The target is a PRC-barrel domain-containing protein from Sphingomonadales.

Target sequence: MKTIIIALTALGLAAPAFAQAPAVDRNEAIYSADGTKIGKVDRVLTAGDGAVSAVRVIYRGKFITIPATTLSAGEKGVTTSLSNAELKKL

Starting minibinder: SNLSPREREMVETYLKLKAGGMESDAEEVLALLRKGKISRRKARRDVKIIERNLREVKRIMRAVVLSREAHDIIASSVRDADAAIRQIKRILA

In silico complex, binder last:
């Protein structure tokens, strides 16, 4: 998978927005693709290089981990592309 | 409070999961009602259970000193669960 590096920012002007995870903070709500609120972010998880790799979310009485690659900005807020069925399996 | 740090963390984790679970459950009932995929009787029953659990969360929050971080997340979930319940009740009215 080609992730556009900062050094390629000028070259990635057409791609950078959809290749980058949205800003996400603790206590922020995450939404499913259908607009349903999933739950609140408990922790923002980072990779060894400091990039956000996942968020831990409180969902249906447990912690689930949602990959940052599934997250985008949506109309209601930060949204995952995972389906409700996929979220229930996490 | 006389809780050890480990006991406080366990209570905070319990409250986060319970309140967040009730928020998720309320949002699911609301979504199902909007889609016509849950009966009004079932929705009323589920709301009563959610409300009972939220009262317990609120009671424990008043009895235990929580970290600001945990308090803010738990309180936010309670507030949003209550808001979802108000919307459910408007539909069921």
């Amino acid at each position: 998978m080609k992730t556009i590096i900062i050094a390629l920012t000028a070259l990635g002007l057409a791609a950078p927005a959809f290749a980058q995870a949205p800003a996400v903070d603790r206590n922020e709500a995450i939404y499913s693709a259908d607009g349903t609120k999933i739950g609140k972010v408990d922790r923002v998880l980072t990779a060894g290089d400091g990039a956000v790799s996942a968020v831990r979310v409180i969902y249906r009485g447990k912690f689930i981990t949602i990959p940052a690659t599934t997250l985008s900005a949506g109309e209601k807020g930060v949204t995952t592309s995972l389906s409700n069925a996929e979220l229930k399996k996490l | 409070s006389n809780l050890s740090p480990r006991e406080r963390e366990m209570v905070e984790t319990y409250l986060k999961l319970k309140a967040g679970g009730m928020e998720s459950d309320a949002e699911e009932v609301l979504a199902l009602l909007r889609k016509g995929k849950i009966s009004r009787r079932k929705a009323r029953r589920d709301v009563k259970i959610i409300e009972r659990n939220l009262r317990e969360v609120k009671r424990i929050m008043r009895a235990v000193v929580l970290s600001r971080e945990a308090h803010d997340i738990i309180a936010s979930s309670v507030r949003d669960a209550d808001a979802a319940i108000r919307q459910i009740k408007r539909i069921l009215a």

All structures and effects described here come from computational prediction, not measurement, and real binding may differ.

The first mutant carries K16→V in helix 1 of the binder, a swap predicted to hurt binding. In the starting design, K16 forms a salt bridge with target D42 while lying near the like-charged target R43. Valine gives up the bridge and packs against target I58 and F63. Elsewhere, binder E69 loses its bridge to target R43, and binder S24 stops packing against target R60. The new nonpolar contact apparently does not repay these losses. The starting design remains the parent, the best design so far and the one on which each mutant is built.

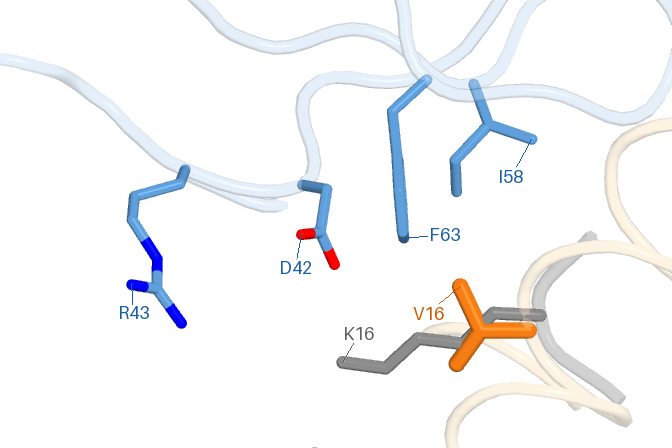
K16→V beside target D42, R43, I58 and F63, with the old side chain in gray, the new one in orange and target residues in blue. Only one of the repeated predictions is pictured each time, with dashes for its possible hydrogen bonds; the description keeps to bonds found in a majority of the models.

Carrying D80→N in helix 3, the binder is expected to attach far less firmly. D80 forms salt bridges with target K37 and K40, and with asparagine there the binder cannot be placed reliably on the target. The amide is nearly the same size as the carboxylate but neutral, which points to the negative charge as the feature that matters.

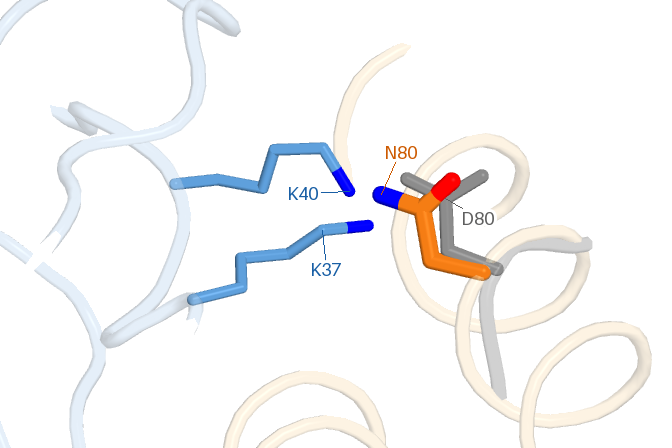
D80→N laid onto the parent's pose, with target K37 and K40.

The predicted effect of G21→Y, in helix 1, is positive. Glycine only grazes target I58, R60 and G61, whereas tyrosine lies against the target loop at R60 and G61. Binder K16 also gains packing against target D42, while binder S24 loses its packing and backbone hydrogen bond to target R60. A broad ring probably covers this loop better than the small residues did. This mutant becomes the parent.

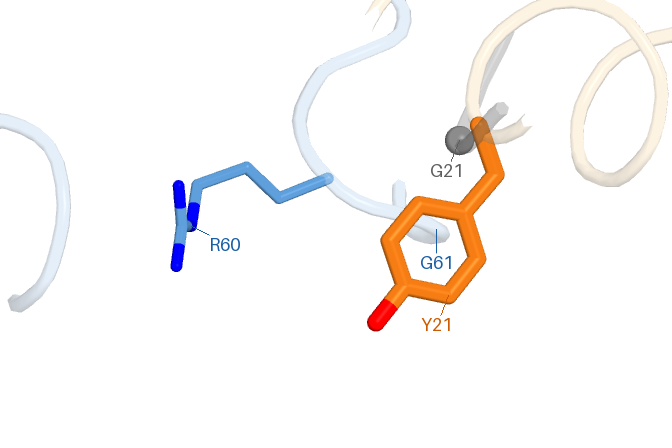
G21→Y with target R60 and G61.

With L17→I in helix 1, the modelled complex appears much less stable than the parent's. Leucine rests on target G61, K62 and F63. Isoleucine keeps G61 and F63 but misses K62, and binder K16 no longer packs against target D42. The two side chains are equal in size and both hydrophobic, so shape is the likely cause: branching next to the backbone seems to fit this surface poorly.

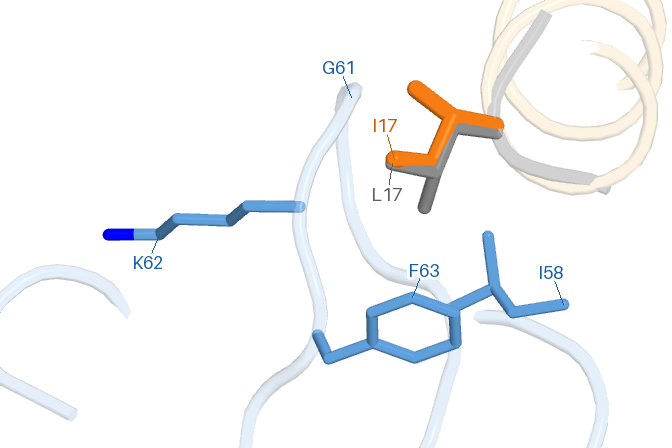
L17→I with target I58, G61, K62 and F63.

In the presence of I73→E, in helix 3, predicted binding is greatly diminished. The parent's isoleucine packs against target R26 and N27, but the mutant has no dependable bound arrangement to inspect. An acid might look like a natural partner for that arginine, yet the result suggests that this position needs nonpolar packing.

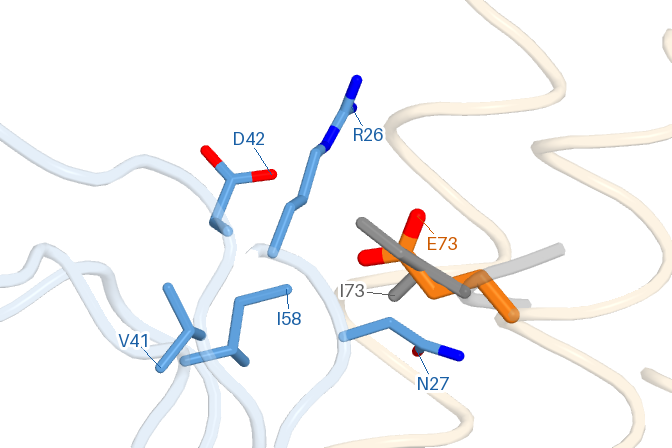
I73→E with target R26, N27, V41, D42 and I58.

E27→M + I73→K, in helices 1 and 3, is computed to hurt binding severely. The swaps remove E27, which packs against target K37 and forms a salt bridge with it, and the isoleucine that rests on target R26 and N27. No trustworthy complex emerges. Either loss could contribute and the pair does not separate them, though the result fits the idea that a charged side chain is unwelcome at binder position 73.

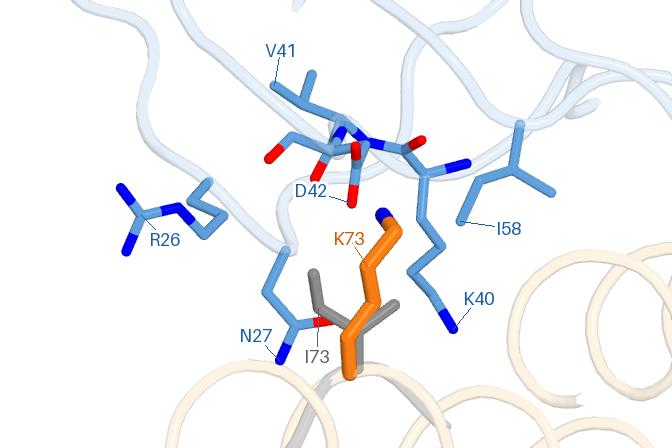
I73→K laid onto the parent's pose, with target R26, N27, K40, V41, D42 and I58.

Carrying S77→Y in helix 3, the binder is predicted to hold the target much less firmly. Serine makes only glancing contact with target K40, and with tyrosine the binder's placement becomes uncertain. There may be too little room for a ring near this lysine, which binder E23, S76 and D80 all engage. Light contact need not mean there is space to fill.

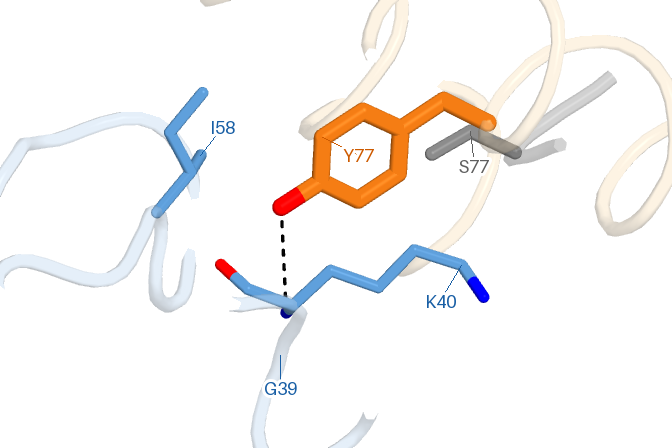
S77→Y with target G39, K40 and I58.

The computed effect of D80→S is strongly negative. Serine is short and neutral, so it cannot reproduce the aspartate's salt bridges to target K37 and K40, and the prediction settles on no clear binding mode. Together with the asparagine mutant, this suggests that hydrogen-bonding ability is no substitute for charge at this spot on helix 3.

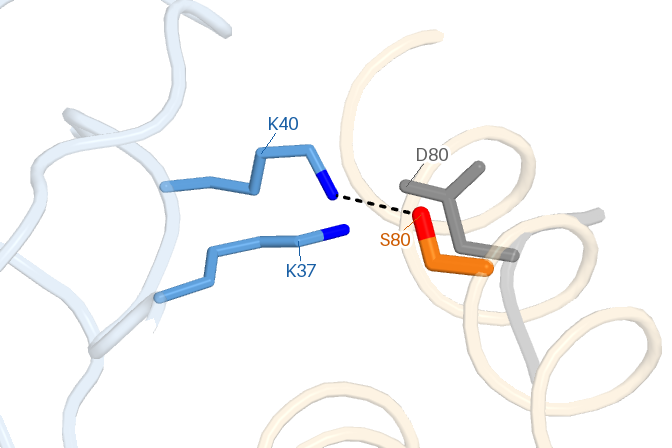
D80→S with target K37 and K40.

With I73→V, the predicted complex appears far less stable than the parent's. Isoleucine packs against target R26 and N27, while valine only brushes those two and target I58. Valine is still nonpolar and branched, just one carbon smaller. Hydrophobicity alone therefore seems insufficient here, and the side chain probably also has to reach the target.

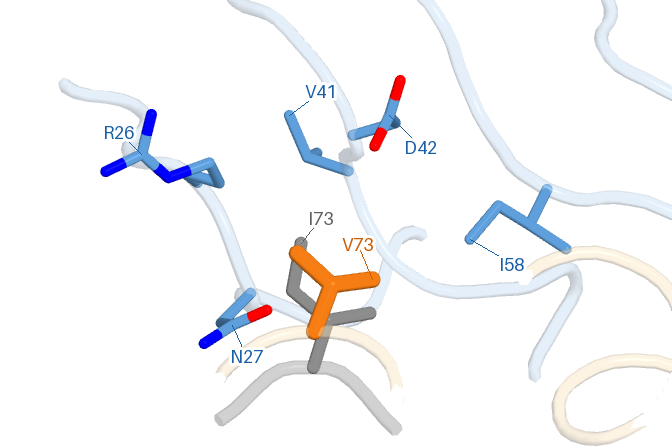
I73→V with target R26, N27, V41, D42 and I58.

In the presence of T13→D, in helix 1, modelled binding appears enhanced. Both residues pack against target F63, and the contacts that change lie elsewhere. Binder K16 gains packing on F63 and now sits near target R56 instead of R43. Binder E27 loses its packing on target K37, and binder E69 its bridge to target R43. A better-seated K16, or extra negative charge facing a basic surface, might account for the gain, but the contacts do not settle it. This mutant is the new parent.

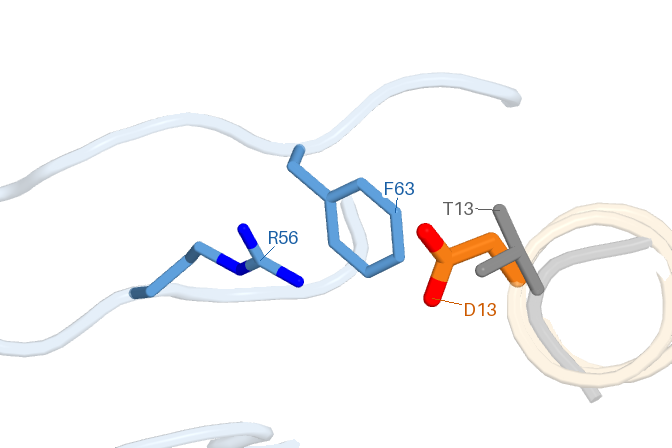
T13→D with target R56 and F63.

Lengthening that acid with D13→E is predicted to hurt binding. Glutamate still packs against target F63 and adds a salt bridge to target R56, while binder K16 is no longer close to that arginine. These changes look favorable, so they do not explain the result. Holding a longer, more flexible side chain in place may cost more than the bridge returns. The parent keeps D13.

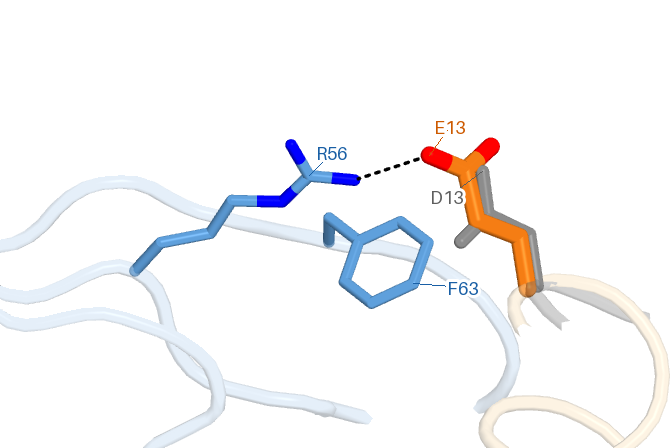
D13→E with target R56 and F63.

Carrying G20→T in helix 1, the binder is expected to attach much more weakly. Glycine hardly meets target I58, whereas threonine packs against it, and binder S77 gains a hydrogen bond to target K40. The added contacts give no reason for the drop. One possibility is that glycine lets the helix lie close to the target strand, and a branched side chain strains that fit.

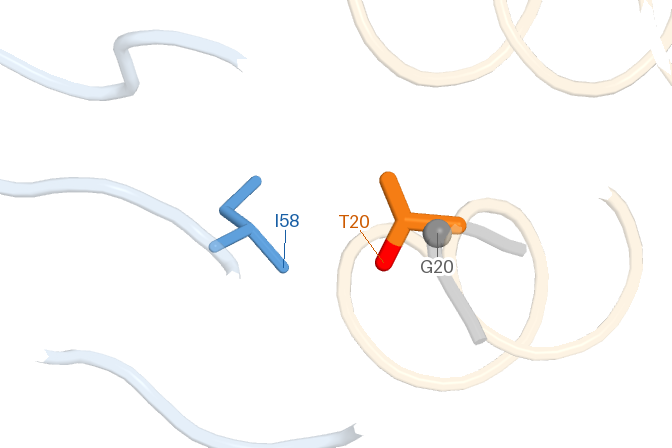
G20→T with target I58.

The effect of S24→F + E69→D on predicted binding is positive. In helix 1, the parent's S24 has no lasting contact with the target, and phenylalanine packs against target R60, plausibly because an aromatic ring suits arginine's long stem and flat end. In helix 3, aspartate keeps the packing and salt bridge that glutamate makes with target R26, using a shorter side chain. The ring is the more visible change, but neither swap is tested alone, so the credit belongs to the pair. Both pass into the parent.

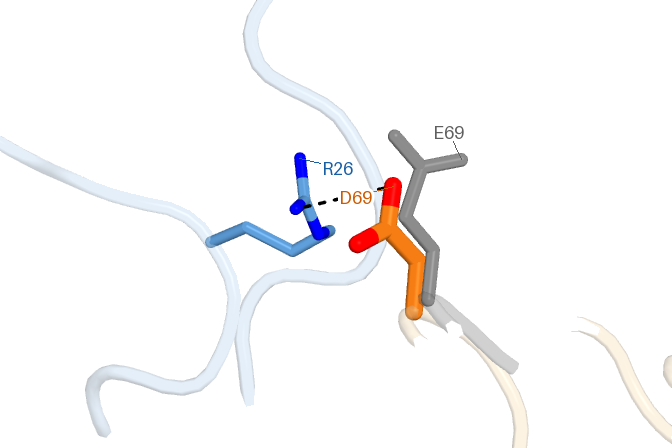
E69→D with target R26.

With A75→V in helix 3, the modelled complex appears about as stable as the parent's. Neither alanine nor valine makes consistent contact with the target, so the extra bulk presumably stays clear of the interface. The swap is not kept.

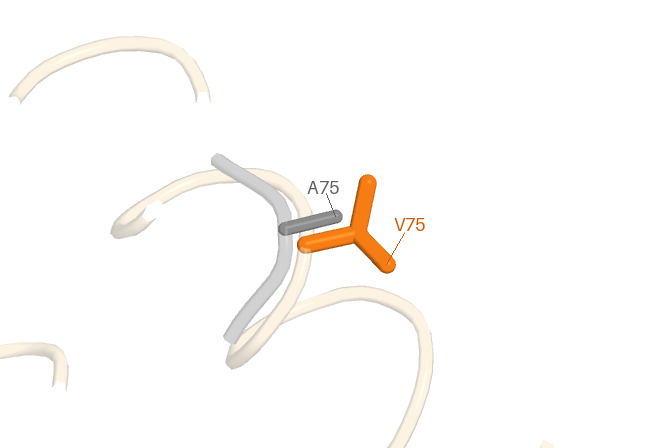
A75→V, with no target residue near enough to draw.

In the presence of D72→E + A75→V, both in helix 3, predicted binding appears essentially unaffected. D72 only skims target N27, while the longer glutamate reaches a salt bridge with target R26. Valine again stays out of contact. R26 already pairs with binder D69, which may leave little for a second acid to add. The parent is unchanged.

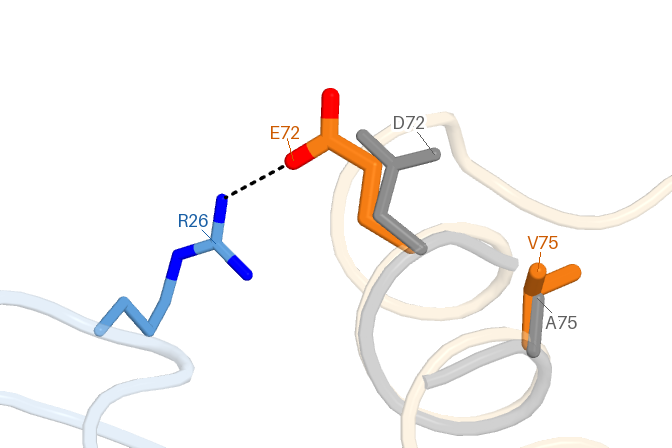
D72→E + A75→V with target R26.

D69→L + S77→T, also in helix 3, is predicted to hurt binding badly. Leucine still packs against target R26 but cannot form the salt bridge, and threonine, like serine, scarcely reaches target K40. Binder E23 also loses its bridge to K40, and binder I73 its packing on R26. The missing charge at 69 and the extra bulk at 77 are both plausible causes, and this mutant cannot tell them apart.

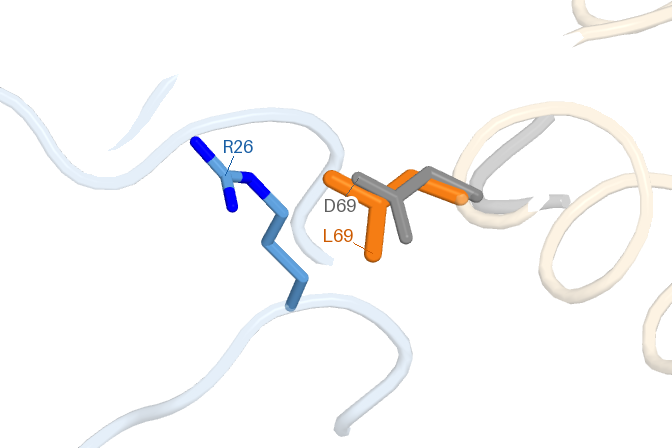
D69→L with target R26.

Carrying F24→L + S76→V, the binder is expected to grip the target far less firmly. In helix 1, leucine packs against target K37 and I38, leaving behind the ring's contact with target R60. In helix 3, valine packs against target N27 but lacks the hydroxyl that hydrogen-bonds to target K40. The new packing seems a poor exchange for the old interactions, though each swap's share of the loss is unknown.

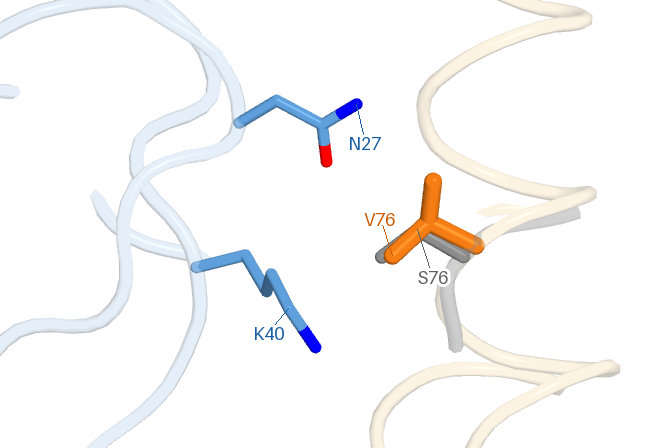
S76→V with target N27 and K40.

The computed effect of D72→E alone is about neutral. Glutamate again trades a faint contact with target N27 for a salt bridge to target R26. This agrees with the double mutant and suggests that A75→V is not masking a benefit there. The parent keeps D72.

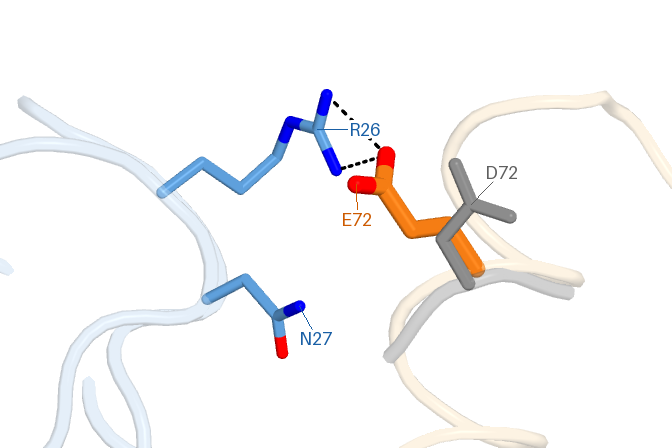
D72→E with target R26 and N27.

The best design overall carries T13→D + G21→Y + S24→F + E69→D. It is predicted to bind far better than the starting design, and its interface is modelled with confidence.

Final sequence: SNLSPREREMVEDYLKLKAGYMEFDAEEVLALLRKGKISRRKARRDVKIIERNLREVKRIMRAVVLSRDAHDIIASSVRDADAAIRQIKRILA

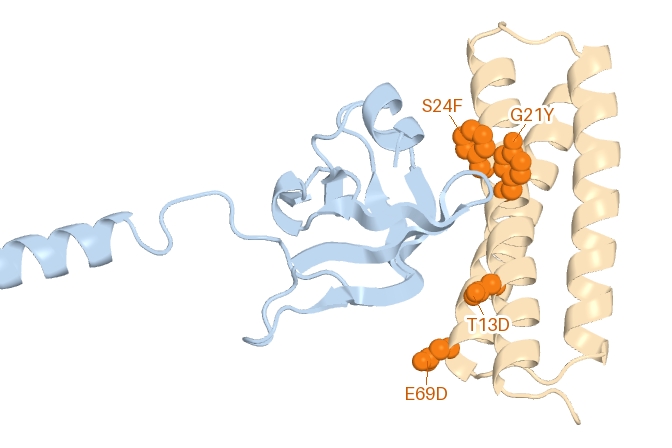
The whole final complex, with the target in pale blue, the binder in pale orange and the side chains that differ from the start as orange spheres.

Against this target, the predictions favor a binder that meets the basic side chains with acids. Binder D80 is the clearest case: it bridges target K37 and K40, and both neutral replacements cost a great deal. Binder E23 and E27 and the hydroxyl of S76 complete the network around those lysines. An acid at binder position 69 pairs with target R26, and in the opposite direction binder K16 pairs with target D42 and is preferred to valine.

They also favor packing residues of particular shapes. On the binder, that means leucine at 17 against target G61, K62 and F63, and isoleucine at 73 against target R26, N27 and D42. Aromatic rings suit the target loop at R60 and G61, with binder Y21 supported on its own and F24 only as part of a pair. At binder position 13, beside target F63, aspartate is preferred to both threonine and glutamate.

The predictions argue against neutralizing binder position 80, charging or shortening 73, moving the branch at 17, and adding bulk at G20 or S77. They also disfavor the double swaps that make 69 or 76 nonpolar. The swaps tried at 72 and 75 make little difference, and an extra salt bridge, whether from 13 or 72, brings no predicted gain in binding.